Interviewer: The target is the copper homeostasis protein cutC homolog from a Saprospiraceae bacterium.

Target sequence: MYEYFLESCIESLDEAVISQQNGAHQLELCSRLDLDGLTPSIDLLRQILKHVDIPVKVMIRPHHNGFEYSETDSILIRHQINTFKTHNINGIVFGALKDKRLDLELISEVAKWASPLDVTIHKAIDLCEYPLEEITKLKNFPNIKYILSSGQKAEAIKGIDMLTKMKKACGHKLQLIVAGKVTQENLQYLHKKIGAEYYHGRKVVENKKVD

Starting minibinder: DRRRRLLAALRNQLRQYRAAGDDDNARYLADFFSDVGSSSDSDSDSDSDDDDDFLDRLMRAFNF

The predicted pose of the binder on its target:
Amino acid sequence: MYEYFLESCIESLDEAVISQQNGAHQLELCSRLDLDGLTPSIDLLRQILKHVDIPVKVMIRPHHNGFEYSETDSILIRHQINTFKTHNINGIVFGALKDKRLDLELISEVAKWASPLDVTIHKAIDLCEYPLEEITKLKNFPNIKYILSSGQKAEAIKGIDMLTKMKKACGHKLQLIVAGKVTQENLQYLHKKIGAEYYHGRKVVENKKVD
Amino acid sequence: DRRRRLLAALRNQLRQYRAAGDDDNARYLADFFSDVGSSSDSDSDSDSDDDDDFLDRLMRAFNF
Repeated sequence: MYEYFLESCIESLDEAVISQQNGAHQLELCSRLDLDGLTPSIDLLRQILKHVDIPVKVMIRPHHNGFEYSETDSILIRHQINTFKTHNINGIVFGALKDKRLDLELISEVAKWASPLDVTIHKAIDLCEYPLEEITKLKNFPNIKYILSSGQKAEAIKGIDMLTKMKKACGHKLQLIVAGKVTQENLQYLHKKIGAEYYHGRKVVENKKVD
Repeated sequence: DRRRRLLAALRNQLRQYRAAGDDDNARYLADFFSDVGSSSDSDSDSDSDDDDDFLDRLMRAFNF
């Protein structure tokens, strides 16, 4: 019996449809997953919304050159949010850094621009020096609801100790989304060890193994 | 002038996106220029502080 939700990370209409068919509970829509996900096209979102019934969240990440954003980046980010916000989506995914800390000034603005949509803070938090302190500060934003993390490791399996601490730090206000090579084979083990309610990946619903 | 530098940087960024074939970001930024340039919702721009004036117009244009 599964007591958790599965979020599939996708970059195409085919992946979105297949993920729903395979039992994903929600989608994270990106482009350029070879670069860990950038902002998708609005045209792709429109196509996906016509063909799936499960919630869709949208990555807001204009480039892959780090998470420290310039003023021109911030203007583009706001415009992207405004564009997607007019469509039937369930949230956005964002993260920003300043040195080895979350850029809470920019994140505060992004949360305001996205309101009333839910905001997921993505794996940029795994680059923070004190990620548990960052999680505590994020509780102060009403529409920041999710933290996506691999526990400061390349794989969730290797990050279990930090993911467990992050889950506790999230408390009732935030939901931890466990990422980093999460598969059907390791999902129950990760859930037993971490206790998070959300699990994320490109292969989190891929059913290639036995019954 | 901070406003002029920002507009020049945004125009340069659009040029870079087009040259790199980054069609999605080029479209987003071109749409931004079209929205800002063609907006006539407020024709008052008598604010004398250039540092905040551009950002104020952006905030007003997208808060409706």

Designer: All the structures and binding changes here come from computer prediction, not from laboratory measurement.

Interviewer: The first candidate makes three replacements in the binder: R27A, R57K and F62A. What happens?

Designer: Predicted binding stays about the same, so the starting design remains the parent. It has no reliable placement on the target, which leaves no old contacts to compare. In the candidate, A62 rests against the target's I75, while A27 and K57 find no lasting partner.

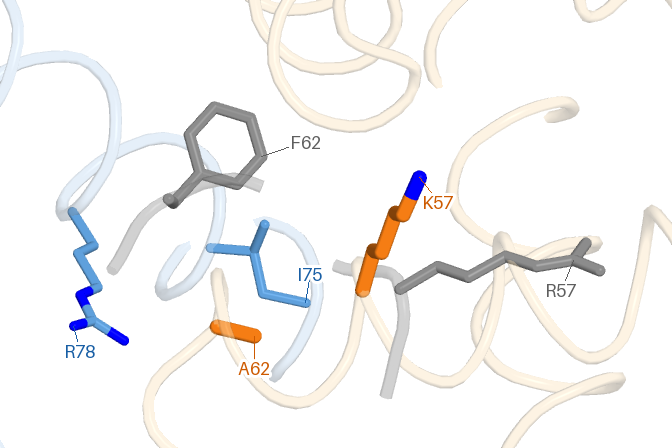
Binder replacements F62A and R57K near target I75 and R78, with the old binder overlaid on the new pose, old side chains in gray, new ones in orange and target residues in blue. Throughout, dashed lines are the polar contacts of just the one model drawn; the discussion ignores those that don't recur across predictions.

Interviewer: What about L6S in the binder's first helix, with D31H in its second?

Designer: That pair is predicted to bind worse and is dropped. Neither version settles into a trustworthy position, so contacts cannot tell us why.

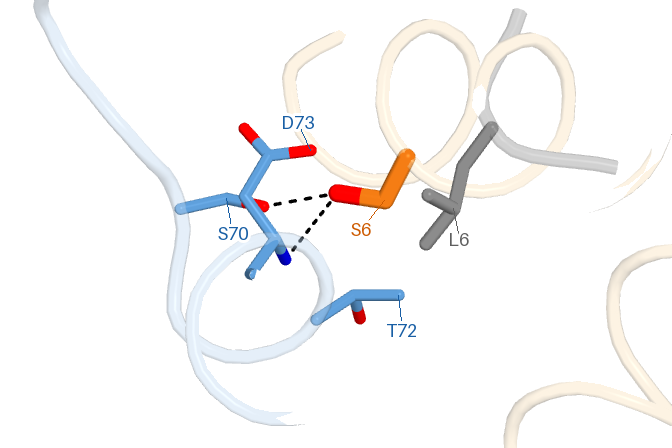
L6S near target S70, T72 and D73, with the old binder overlaid on the new pose.

Interviewer: And L10N, R27H and F32Q together?

Designer: The modelled interaction gets weaker, and the parent stays. Placement is again uncertain. Making a leucine and a phenylalanine polar may remove useful hydrophobic surface, but that is an inference from chemistry alone.

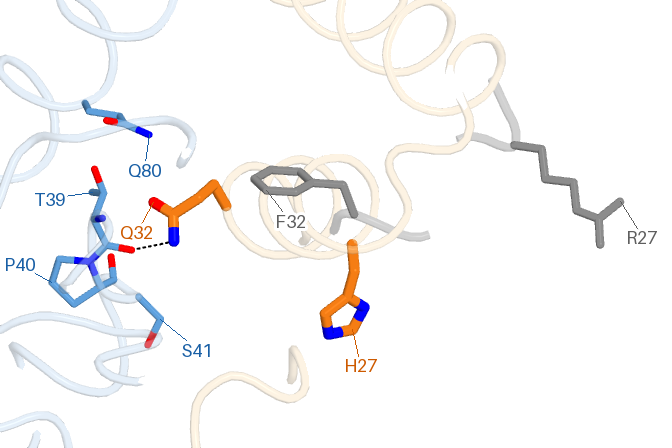
F32Q and R27H near target T39, P40, S41 and Q80, with the old binder overlaid on the new pose.

Interviewer: Suppose F62A is paired with Y28W, in the second helix.

Designer: It gives a large predicted gain and becomes the parent. The binder now has a defined position, with W28 lying against the target's T39, L76, H79, Q80, T83 and F84, and A62 against I75. Tryptophan's broad ring system probably covers this partly hydrophobic patch better than tyrosine can. F62A also appeared in a candidate that made no headway, so W28 is the likelier cause, though it is never tested alone.

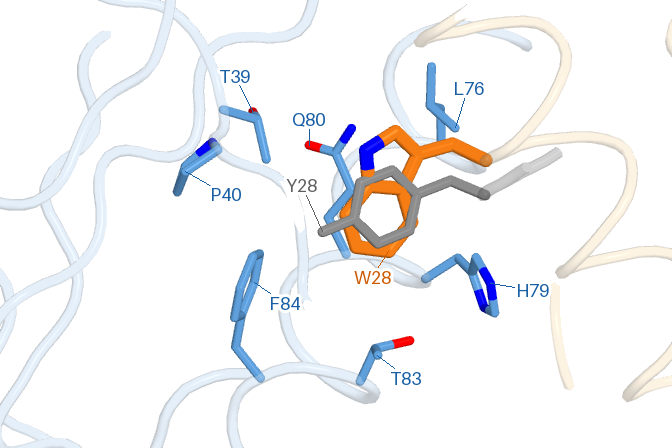
Y28W among target T39, P40, L76, H79, Q80, T83 and F84.

Interviewer: How does that parent respond to L10F and D24N?

Designer: Predicted affinity is lower, so neither is kept. F10 touches the target's T72 and I75, as leucine did. D24 had no steady partner, whereas N24 hydrogen-bonds to target S31 and the backbone of T39 and S41. Binder Y17 and W28 gain backbone partners too. However, binder F32 loses its backbone hydrogen bond to H79, N63 its bond to R78, and F64 its contact with E71. The new contacts seem not to repay those losses.

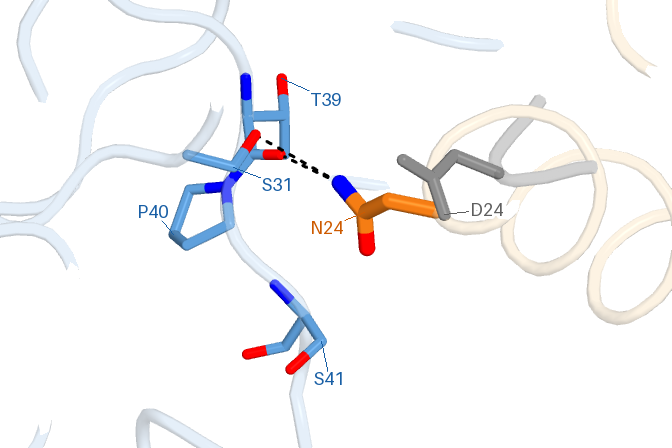
D24N beside target S31, T39, P40 and S41.

Interviewer: What do Y17I and F64Y do?

Designer: They are predicted to be very harmful and are discarded. In the parent, Y17 only grazes the target's D73 and L76, and F64, at the binder's tip, leans on E71. The candidate cannot be placed reliably. Such modest contacts do not readily explain so large a fall.

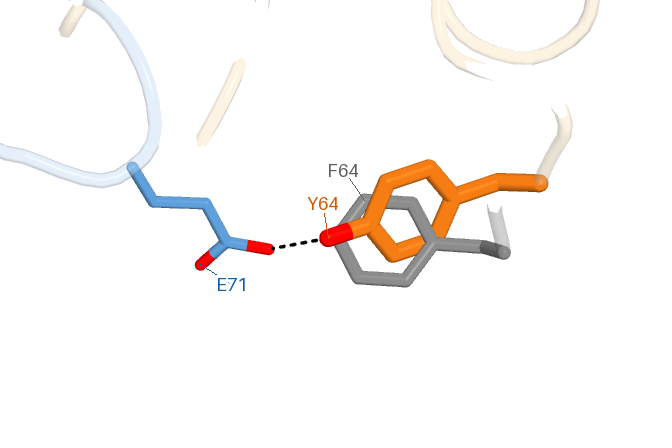
F64Y near target E71.

Interviewer: Next is S46A in the binder's long loop, with A61W and A62I in its third helix.

Designer: This candidate is predicted to bind far better, and all three are carried forward. A61 hardly reached the target's R78, but W61 spreads across I75, R78 and H79. Position 62 trades its contact with I75 for a hydrogen bond from its own backbone to R78. Binder N63 lets go of R78, and F64 of E71. Position 46 has no stable contact either way. The added aromatic surface is a plausible explanation, although the replacements are not separated.

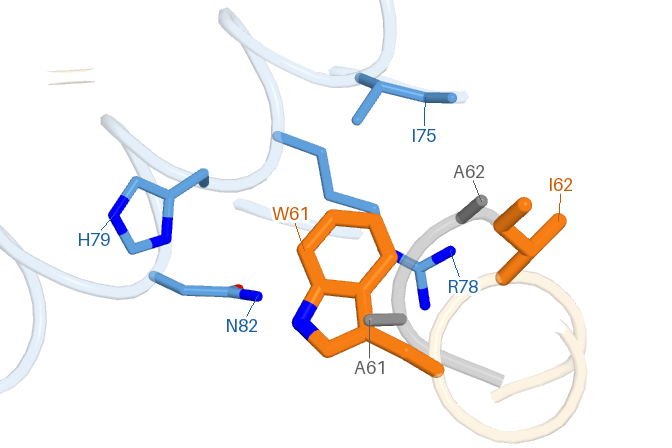
A61W and A62I beside target I75, R78, H79 and N82.

Interviewer: And if the binder takes L10T and W28R?

Designer: Predicted affinity drops sharply, and the parent stands. L10 sat against the target's T72 and I75, and W28 covered the broad patch around L76 and F84. With them replaced, there is no dependable pose. Threonine is shorter and more polar than leucine, and a flexible, charged arginine is probably a poor substitute for a flat ring. Either or both could be responsible.

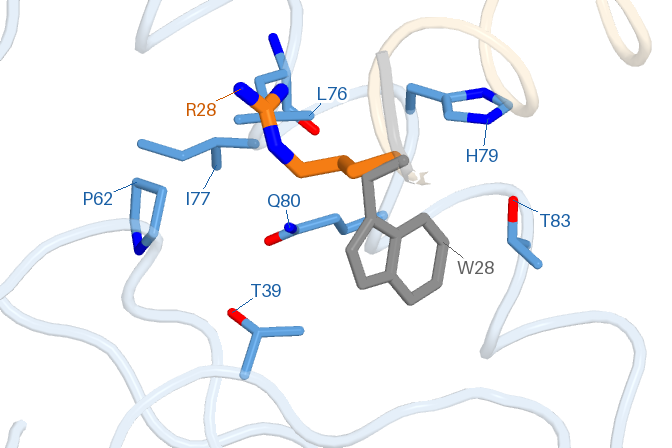
W28R among target T39, P62, L76, I77, H79, Q80 and T83, with the candidate overlaid on the parent's pose.

Interviewer: What comes of D35T in the second helix and F64Q at the tip?

Designer: The modelled interaction gets stronger, making this the new parent. T35 rests on the target's H79, as D35 did. Position 64 bonds to R78 through its backbone both before and after, which needs no particular side chain. The contacts therefore leave the gain unexplained. Removing a charge beside H79, or an exposed ring at the tip, might contribute.

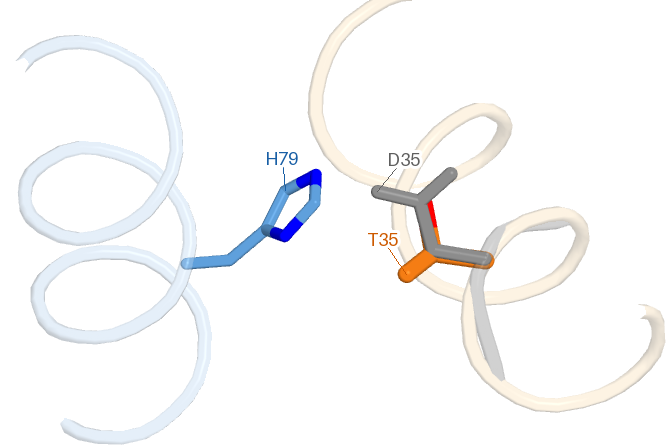
D35T beside target H79.

Interviewer: How about R2E, D31S and D49L?

Designer: The result is a large predicted loss, and they are rejected. Binder R2 formed a salt bridge with target E71, and binder D31 a hydrogen bond with H79, while D49 in the loop had no regular partner. The candidate has no reliable placement. Glutamate would face a like charge at E71, and serine may be too short to reach H79.

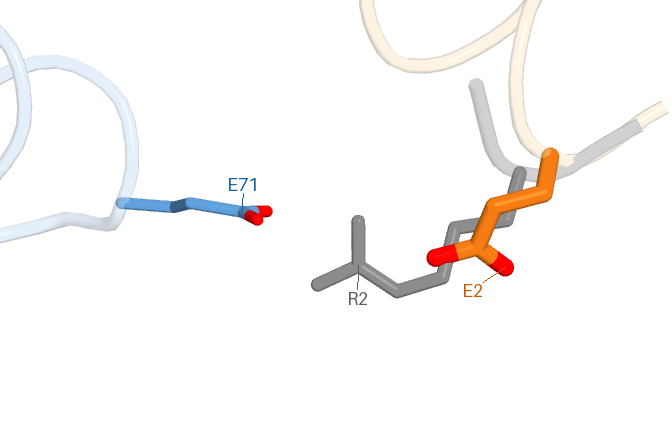
R2E near target E71, with the candidate overlaid on the parent's pose.

Interviewer: Take A9N, N25D and L29Y.

Designer: Together they are predicted to bind much worse, so the parent is unchanged. Position 9 just brushes the target's T72 either way. N25 hydrogen-bonded to the backbone of target P62, but D25 merely skims it, plausibly because aspartate lacks the amide that donates such a bond. Y29 presses on L76, which leucine scarcely reached, yet binder Y17 loses its own contact there. The bonds from binder Q13 to T72 and from F32's backbone to H79 also disappear. The larger ring may be crowding its neighbours.

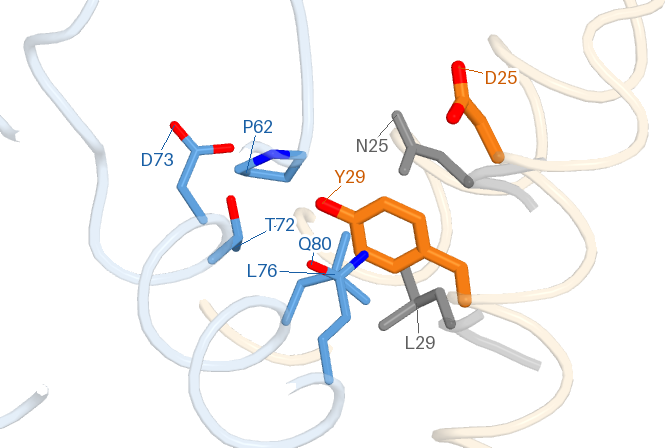
N25D and L29Y near target P62, T72, D73, L76 and Q80.

Interviewer: What do L10F and D24N do on the current parent?

Designer: They are again predicted to be harmful and are left out. F10 keeps leucine's partners, while the previously unengaged position 24 now bonds to target S31 and the backbone of T39. Binder W28 gains a bond to the backbone of P40, and I62 reaches I75. But Y17 and W28 both come off L76, and F32 again loses its bond to H79. This suggests a shift away from the central target helix.

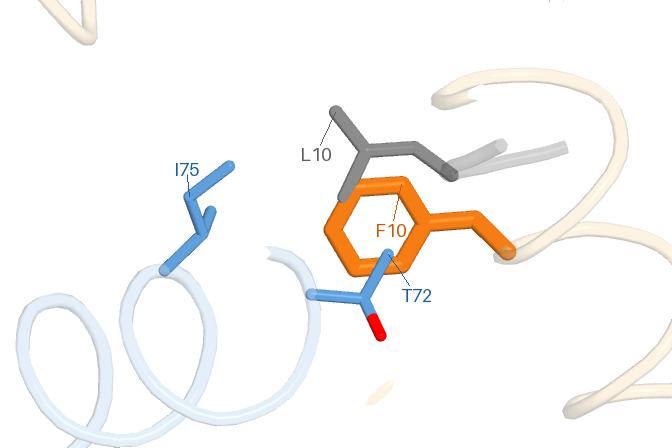
L10F against target T72 and I75.

Interviewer: And D24N with Q13R?

Designer: That is predicted to be harmless but no real help, so the parent is retained. R13 preserves glutamine's hydrogen bond to target T72 and adds a salt bridge with D73. N24 again bonds to the backbone of T39, and binder W28 picks up P40 and I42 while leaving L76. Gains and losses may cancel. The comparison casts suspicion on L10F in the earlier pairs, unless R13 is offsetting a cost of N24.

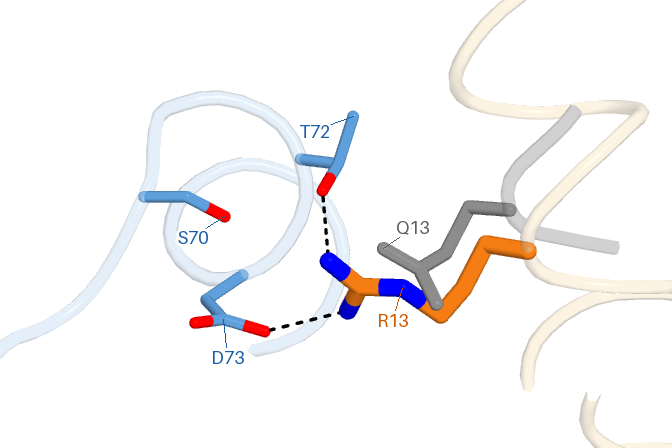
Q13R beside target S70, T72 and D73.

Interviewer: What happens with A9Y, D31F and F32W?

Designer: The modelled interaction becomes far weaker, and none is kept. In the parent, A9 lightly touches target T72, D31 hydrogen-bonds to H79, and F32 lies on I75 and H79 while bonding to H79 through its backbone. The candidate loses any dependable pose. Phenylalanine cannot make aspartate's side-chain bond, and the extra bulk may not fit.

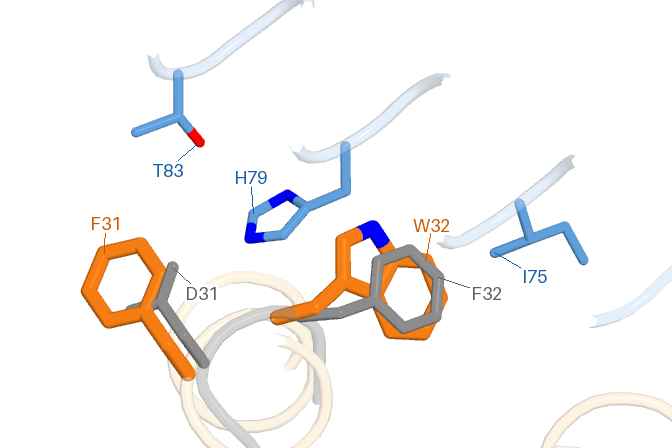
D31F and F32W near target I75, H79 and T83, with the candidate overlaid on the parent's pose.

Interviewer: And Y17A with F33L?

Designer: Predicted affinity is lower, so the parent stays. Y17 rested on the target's L76, which alanine does not reach, and position 33 has no steady contact in either form. Binder L29 now meets L76 and Q13 bonds to D73, but L10 leaves I75, and the bonds from N25 to P62 and F32 to H79 are lost. Y17 may help hold the binder in register, though F33L could matter within the fold.

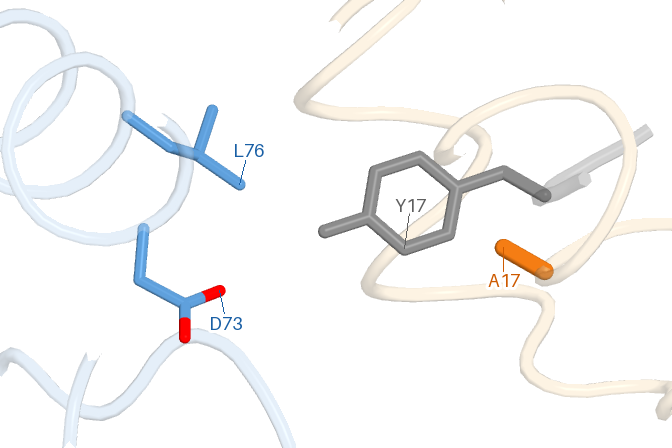
Y17A near target D73 and L76.

Interviewer: Which design comes out best overall?

Designer: The one carrying Y28W, D35T, S46A, A61W, F62I (by way of alanine) and F64Q. It is predicted to bind far better than the start, with a confidently modelled interface.

Its sequence: DRRRRLLAALRNQLRQYRAAGDDDNARWLADFFSTVGSSSDSDSDADSDDDDDFLDRLMRWINQ

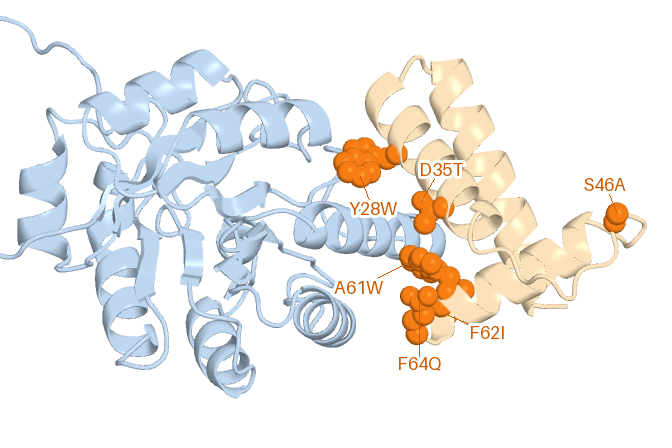
The whole final complex, with the target in pale blue, the binder in pale orange and side chains that differ from the start as orange spheres.

Interviewer: What does this target want from a binder?

Designer: The predictions favor hydrophobic coverage of the target helix running from E71 to T83. Binder W28 takes the patch around L76, Q80 and F84, and W61 spans I75, R78 and H79. L6, L10 and F32 gather around I75, with Y17 on L76 and T35 on H79.

Around that core they favor matched polar groups: a positive binder residue 2 for E71, glutamine or arginine at 13 for T72, asparagine at 25 for the backbone of P62, and aspartate at 31 for H79. The backbone at binder positions 62 and 64 holds R78.

Since replacements came in groups, the cautions are tentative. The predictions argue against making binder positions 6, 10, 28 or 32 polar, enlarging 9, 10, 29 or 32, removing the ring at 17, or putting acids at 2 or 25. Extra bonds at the rim bring no predicted gain here when contacts with L76 or H79 are lost in exchange.